# Minibinder design review: *Helicobacter pylori* 16S rRNA (uracil(1498)-N(3))-methyltransferase

Target sequence: MASKKTHLILSVIEIKSVEKILPFLNQLGVSKLSLFYADFSQRNEKIDSTKLERFQKILIHSCEQCGRSALMELEVFSNTKEVLKAYPKASVLDFKGETLPASVGFEKGVIIGPEGGFSEPERECFKEREIYRIPLDMVLKSESACVFVASIAQI

Starting binder sequence: DDELIERLARAVEERNGQEVVGAAVELLRKSSTYDAAFVAFYAASLALLFDDDDDDDDDEFEEQFERRAKRLR

This is the structural model for those sequences.
């Protein structure tokens, strides 16, 4: 199967949690991970250049172990509005959306909220977006939602 | 196919995170279905928790992995 480009746009969660999922997302073929501070994201730990260098080291190590030649792109946005401006066609995960389709490559990006969800002002900004839900009965942590999207993107 | 699913289950049982992800990726390459994606997802989710002190999510993910893996066979 020709490789599909998968772009995940993840609201900032605990840095340790981001570090944990990076090797998984890398092996699942995610091409780009954009991080942003949603209204309800944690702000206790900043993602500065030191943290980004550490993320890149984790990704380089993962590529060496699994044989992937192209390094996942990383970027950081200050807030949700900057993400929406940069990625006008990105879809949003929300439990009231349509079932996330197996056949869609996520090249335009999939926005994944923090564990506390999106604020009402943020939801208003999403009203014209494609909104998808994960077809599971359980509520997923943001890191697990990333793994789910990356897994079905491989179909 | 059954061999890959058993390899994956063994990796989960042994709590070998690198093997879990490797087997899950190979399963997805050989079977491009929702069922394979769910099995891979539950296995990968378990691997994310191997270093955690809290095992509550482990039990639910393990139950769902076992159920979905059996269905895929």

All structures and binding outcomes here are model predictions, and experiments might show something different.

## Helix 2 and the neighbouring face of helix 3

Trial 1 made one edit to the binder, Val25→Ala, and the predicted hold on the target became tighter. This helix 2 position lay against the target's Gln27 both before and after. Alanine may have suited that polar neighbour by keeping the contact with less hydrophobic bulk, and it also favors a helix. The variant became the current lead.

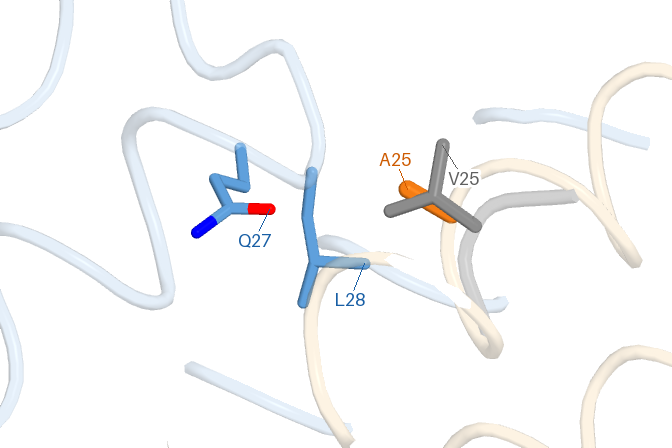
Val25→Ala beside the target's Gln27 and Leu28, with the old side chain in gray, the new one in orange and target residues in blue. Here and below, any dashes link polar atoms that lie close in one sampled model; the description keeps to bonds found in a majority of the models.

In trial 2, Leu28→Ile and Ala44→Ile together were predicted to help binding. On helix 2, Ile28 kept the leucine's contacts with the target's Ser151 and Gln154. On helix 3, Ala44 had met only the target's Phe24, whereas Ile44 also reached its Leu28 and Val147. Better filling of that hydrophobic patch was a plausible cause, although neither edit was tested alone. Both were carried forward.

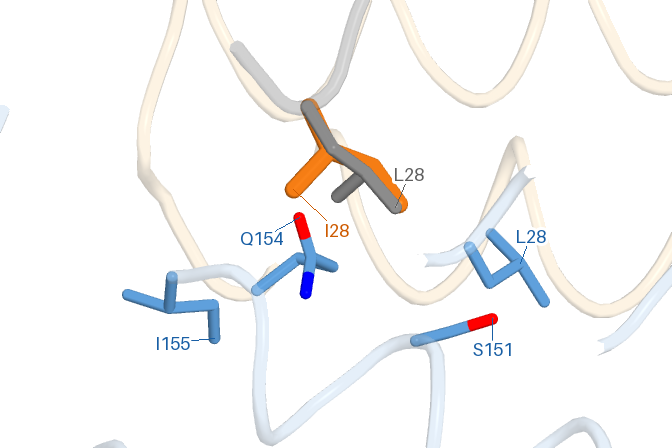
Leu28→Ile with the target's Leu28, Ser151, Gln154 and Ile155.

The trial 3 variant, with Gly22→Leu, Tyr34→Phe and Tyr42→Arg, was expected to be far less able to bind. Gly22, on helix 2, had made a backbone hydrogen bond to the target's Gln27, which Leu22 did not keep. On helix 3, Phe34 still rested on the target's Ala102, Ile152 and Ile155, but lacked the hydroxyl that had bonded to the Ala102 backbone. Arg42 gave up the tyrosine's light contact with the target's Leu136 and Met138. Any of these losses could have contributed, and the edits were dropped.

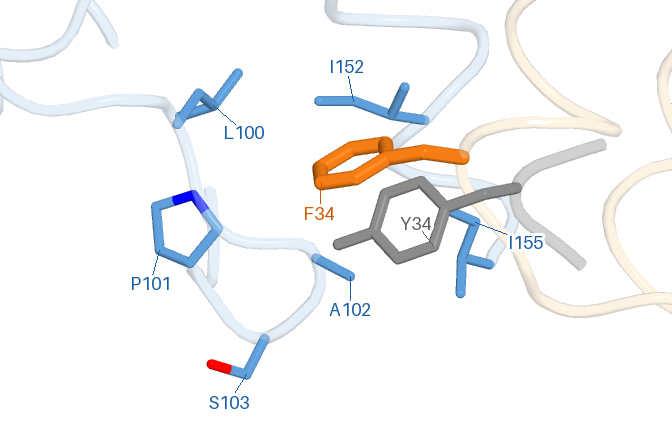
Tyr34→Phe among the target's Leu100, Ala102, Ile152 and Ile155.

## Along helix 3 and the loop before it

Trial 4 combined Ser32→Leu, Ala37→Val and Leu48→Trp, and the prediction was that it bound worse. Leu32, in the loop, only grazed the target, as the serine had. Val37 added the target's Phe148 to the alanine's contacts with Ser151, Ile152 and Ile155. Trp48 stayed on the target's Lys20 but lost the leucine's packing against Ile21, Phe24 and Glu143. The large indole may have fitted poorly there, though the three effects could not be separated. The current lead stood.

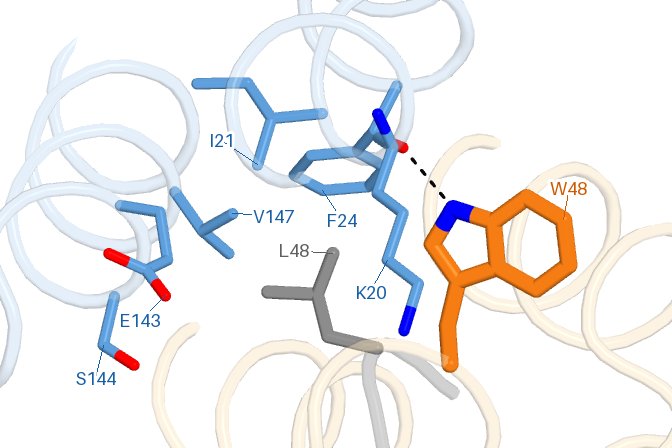
Leu48→Trp near the target's Lys20, Ile21, Phe24 and Glu143.

Trial 5 tested Tyr42→Ile, a probable impairment to binding. The tyrosine had brushed the target's Leu136 and Met138, while isoleucine made no lasting contact. A shorter, branched side chain probably could not reach this hydrophobic edge, suggesting that even a light contact was useful. Tyr42 was retained.

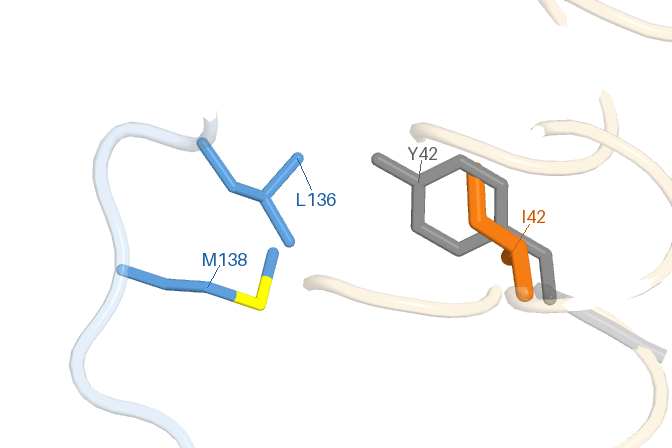
Tyr42→Ile beside the target's Leu136 and Met138.

When introduced in trial 6, Ala37→Lys severely impaired predicted binding. Alanine had sat against the target's Ser151, Ile152 and Ile155. Lysine gained a hydrogen bond to the Ile152 backbone but lost Ser151, and the binder's Tyr34 and Phe41 lost some packing too. A long, charged side chain probably crowded this largely hydrophobic spot, at a cost the new bond could not repay. The edit was discarded.

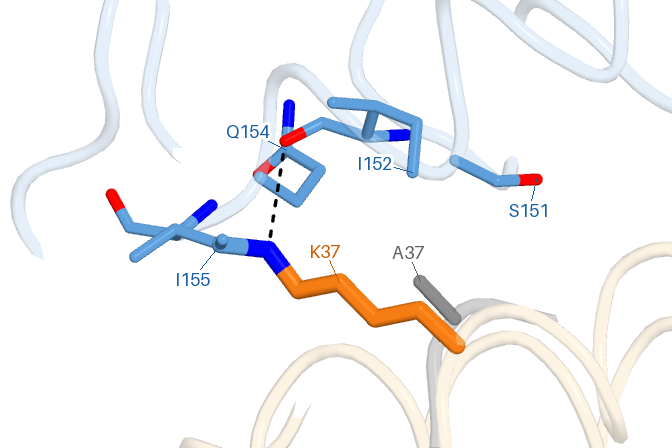
Ala37→Lys against the target's Ser151, Ile152 and Ile155.

Trial 7 changed Arg29→Lys and Leu48→Phe, and the modelled hold on the target was much looser. Arg29, on helix 2, had no stable contact, and lysine only skimmed the target's Gln154. Phe48 kept the backbone hydrogen bond to the target's Lys20 and the packing on Lys20, Ile21 and Phe24, losing only Glu143. These modest shifts did not explain so large a drop. Neither edit was kept.

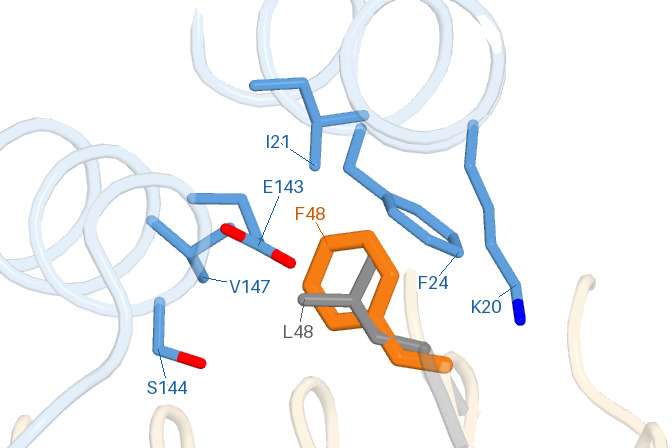
Leu48→Phe with the target's Lys20, Ile21, Phe24 and Glu143.

## The middle of helix 3 and its flanks

For this binder, the Phe38→Ile edit of trial 8 was computed to help binding. Both side chains lay against the target's Phe148. Elsewhere, the binder's Tyr34 lost its hydrogen bond to the target's Ala102 backbone, and the binder's Asp52 lost its salt bridge to the target's Lys20. The contacts therefore did not account for the gain, though a more compact hydrophobic group may have sat more comfortably against Phe148. This variant became the current lead.

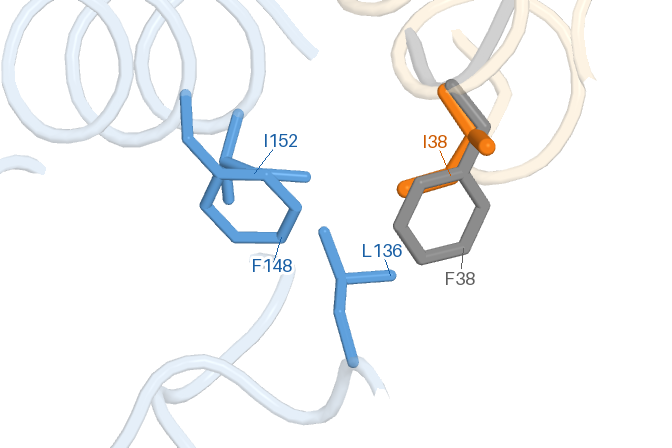
Phe38→Ile near the target's Leu136, Phe148 and Ile152.

The Phe41→Tyr variant of trial 9 was predicted to leave the binder less able to bind. Both rings occupied the same pocket, formed by the target's Leu136, Leu140, Ser144, Val147 and Phe148. The added hydroxyl found no hydrogen-bond partner on the target, and burying an unpaired polar group in such oily surroundings probably carried a penalty. Phe41 stayed.

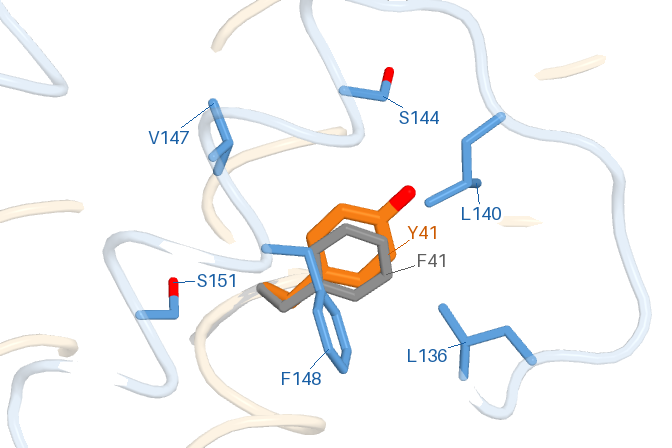
Phe41→Tyr among the target's Leu136, Leu140, Ser144, Val147 and Phe148.

Trial 10 paired Ile44→Ala with Leu48→Phe, and the modelled variant bound far worse. Isoleucine had spanned the target's Phe24, Leu28 and Val147, but alanine made only faint contact with Val147. Phe48 lay on the target's Ile21, Phe24 and Val147 and no longer engaged Lys20 or Glu143. The result agreed with trial 2 in suggesting that position 44 needed hydrophobic bulk, but again a second edit clouded the attribution. The pair was dropped.

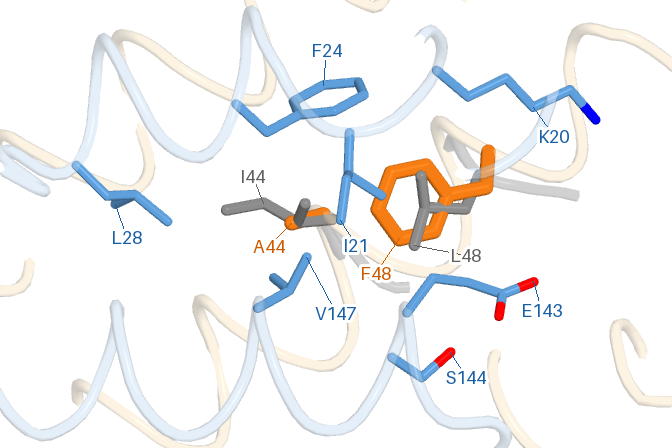
Leu48→Phe and Ile44→Ala with the target's Lys20, Ile21, Phe24, Leu28 and Val147.

Trial 11 tried Ile38→Val, which was predicted to make little difference to binding. Valine touched the target's Phe148 just as isoleucine had. The position apparently accepted either small branched side chain, with little to gain from the extra carbon. The current lead kept Ile38.

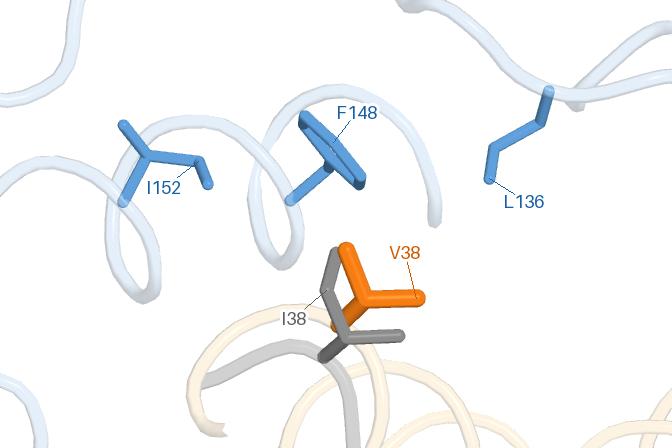
Ile38→Val near the target's Leu136, Phe148 and Ile152.

Introduced together in trial 12, Val21→Lys, Tyr42→Phe and Leu48→Phe had essentially no effect on predicted binding. Lys21, on helix 2, kept the valine's contacts with the target's Phe24 and Gln27 and added Pro23. Phe42 settled more firmly on the target's Leu136 and Met138 than tyrosine had. Phe48 again traded the target's Lys20 and Glu143 for Val147. Gains and losses may have cancelled, but evidently Phe48 did not always bring a large drop. None of the edits was carried forward.

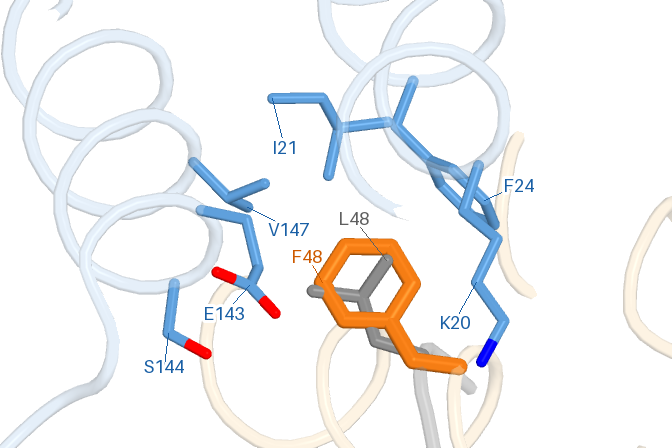
Leu48→Phe beside the target's Lys20, Ile21, Phe24, Glu143 and Val147.

In trial 13 the edits were Glu6→Arg, Ala37→Lys and Leu48→Phe, and the predicted hold was far looser. Position 6, on helix 1, had no lasting target contact in either form. Lys37 again bonded to the target's Ile152 backbone, this time losing both Ser151 and Ile155. Phe48 packed on the target's Lys20, Ile21 and Phe24, but without the leucine's backbone hydrogen bond or its Glu143 contact. Lys37 was the likeliest cause, since it had produced a large drop alone in trial 6. The current lead was unchanged.

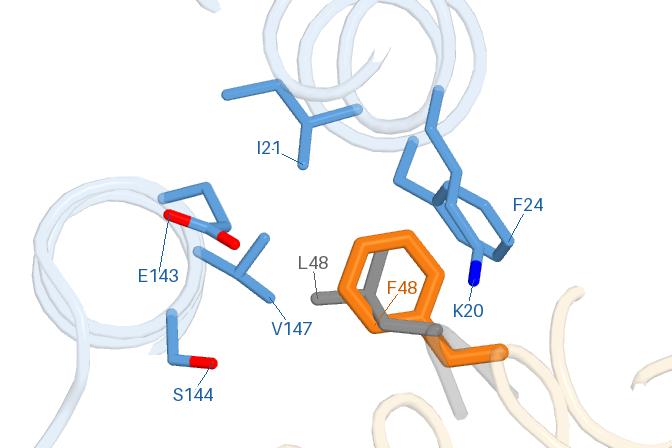
Leu48→Phe near the target's Lys20, Ile21 and Phe24.

## Helix 4 and the target's C-terminal region

For trial 14, Asp55→Ala was binding-neutral in the model. The aspartate, on helix 4, had formed a salt bridge with the target's Lys141, and alanine made no stable contact. Surface charge pairs compete with water and often contribute little, which may have been the case here. Asp55 was retained.

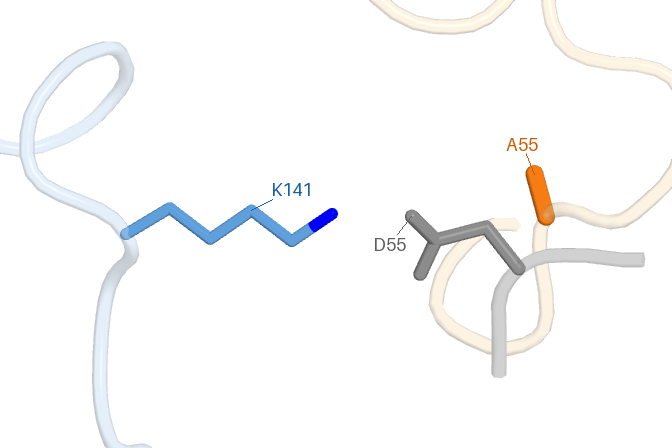
Asp55→Ala beside the target's Lys141.

The Ile28→Arg variant of trial 15 was expected to be much less able to bind. Arginine kept the isoleucine's packing on the target's Ser151 and Gln154 and added hydrogen bonds to the backbone of the target's Leu28, Ala150 and Ser151. However, the binder's Ala37 lost contact with Ser151. As with Lys37, the cost of taking a bulky charged group out of water probably outweighed its new bonds. Ile28 stayed.

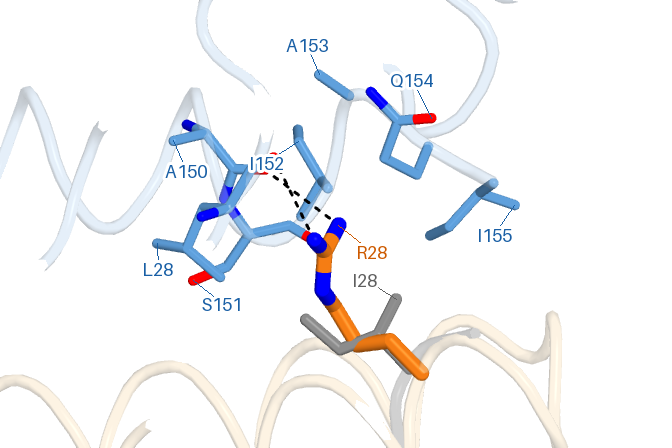
Ile28→Arg with the target's Leu28, Ala150, Ser151 and Gln154.

Trial 16 brought together Thr33→Glu, Tyr34→Arg and Leu48→Trp, and by prediction it bound far worse. Loop position 33 only grazed the target's Ile155, before and after. Arg34 bonded to the backbone of the target's Leu100 and Pro101 and still touched Ala102, but abandoned Ile152 and Ile155. Trp48 kept the leucine's packing and added the target's Ser144 and Val147, while losing the backbone bond to Lys20. Removing the aromatic cover at position 34 may have mattered, though it was not tested separately. The edits were set aside.

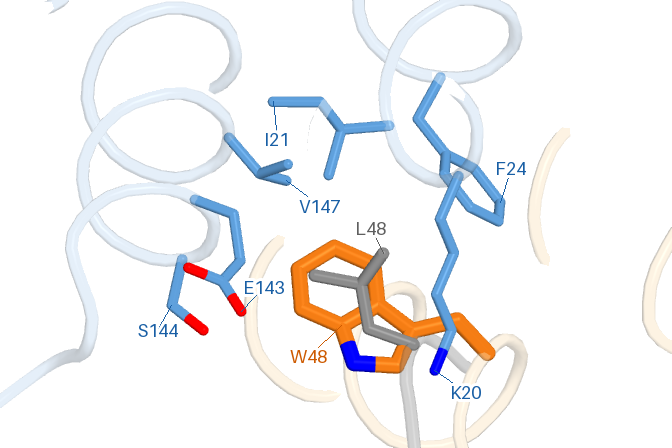
Leu48→Trp among the target's Lys20, Ile21, Phe24, Ser144 and Val147.

## Around the Phe41 pocket and the interface rim

Trial 17 combined Phe41→Asn, Tyr42→His and Ser45→Asp on helix 3, for a large predicted impairment. Asn41 still touched the target's Leu136 and Phe148 but no longer reached Leu140, Ser144 or Val147. His42 lost the tyrosine's light contact with the target's Leu136 and Met138. Asp45 turned the serine's faint contact with the target's Ser144 into a hydrogen bond. A partly emptied, more polar pocket was a plausible cause, consistent with trial 9, but the blame could not be assigned to one edit. None was kept.

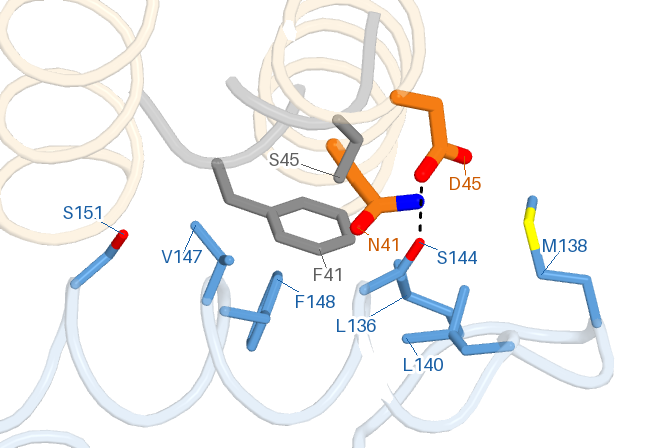
Phe41→Asn and Ser45→Asp with the target's Leu136, Leu140, Ser144, Val147 and Phe148.

When introduced in trial 18, Ala25→Thr, Ala40→Gly and Asp57→Glu improved predicted binding. Ala25 had by then been only brushing the target's Gln27 and Leu28, whereas threonine packed against its Gln154. Position 40, on helix 3, had no lasting target contact either way. On helix 4, the longer Glu57 reached a salt bridge with the target's Lys141 that aspartate had not made. The binder's Gln18 also gained hydrogen bonds to the target's Gln27 and Gln65. The gain belonged to the set as a whole, especially as trial 14 had shown little value in another Lys141 bridge. All three edits were carried forward.

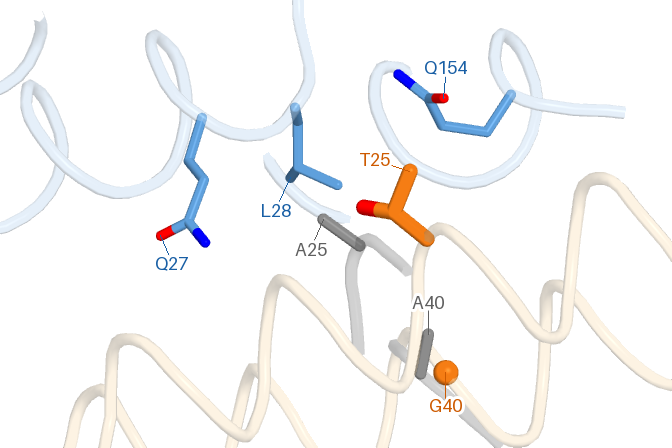
Ala25→Thr and Ala40→Gly with the target's Gln27, Leu28 and Gln154.

## What the target wants from a binder

The trial 18 design was the best overall, with a confidently modelled interface and far better predicted binding than the start. It differed from the starting binder by Val25→Thr, Leu28→Ile, Phe38→Ile, Ala40→Gly, Ala44→Ile and Asp57→Glu.

Final binder sequence: DDELIERLARAVEERNGQEVVGAATELIRKSSTYDAAIVGFYAISLALLFDDDDDDEDDEFEEQFERRAKRLR

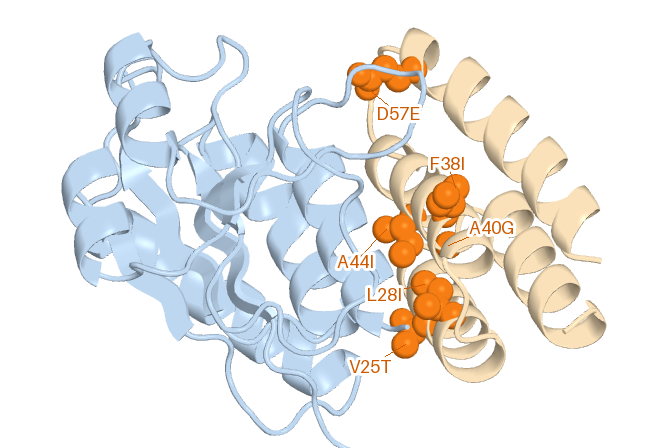
The final complex, with the target in pale blue, the binder in pale orange and the side chains that differ from the start as orange spheres.

The predictions favored a closely fitted hydrophobic face on helix 3. At its centre, the binder's Phe41 filled the pocket between the target's Leu136, Leu140, Val147 and Phe148, where even an added hydroxyl was unwelcome. Position 37 favored alanine against the target's Ile152 and Ile155, and position 38 favored isoleucine or valine against Phe148. Position 42 appeared to need a tyrosine or phenylalanine ring to reach the target's Leu136 and Met138.

Three other preferences rested only on combined edits. Tyr34 offered both ring packing and a hydrogen bond to the target's Leu100 backbone, and Ile44 covered the target's Phe24, Leu28 and Val147. Leucine was the safest choice at 48, against the target's Lys20, Ile21 and Phe24, since no variant with a larger ring there improved on the current lead.

On helix 2, the predictions favored an aliphatic residue at 28 and alanine or threonine at 25, with the binder's Gln18 and Arg29 supplying hydrogen bonds at the rim. Helix 4 added packing on the target's Met138 and a salt bridge to Lys141 of uncertain worth. Above all, the predictions argued against long, positively charged side chains at binder positions 28 and 37, and against trading hydrophobic fit for extra hydrogen bonds.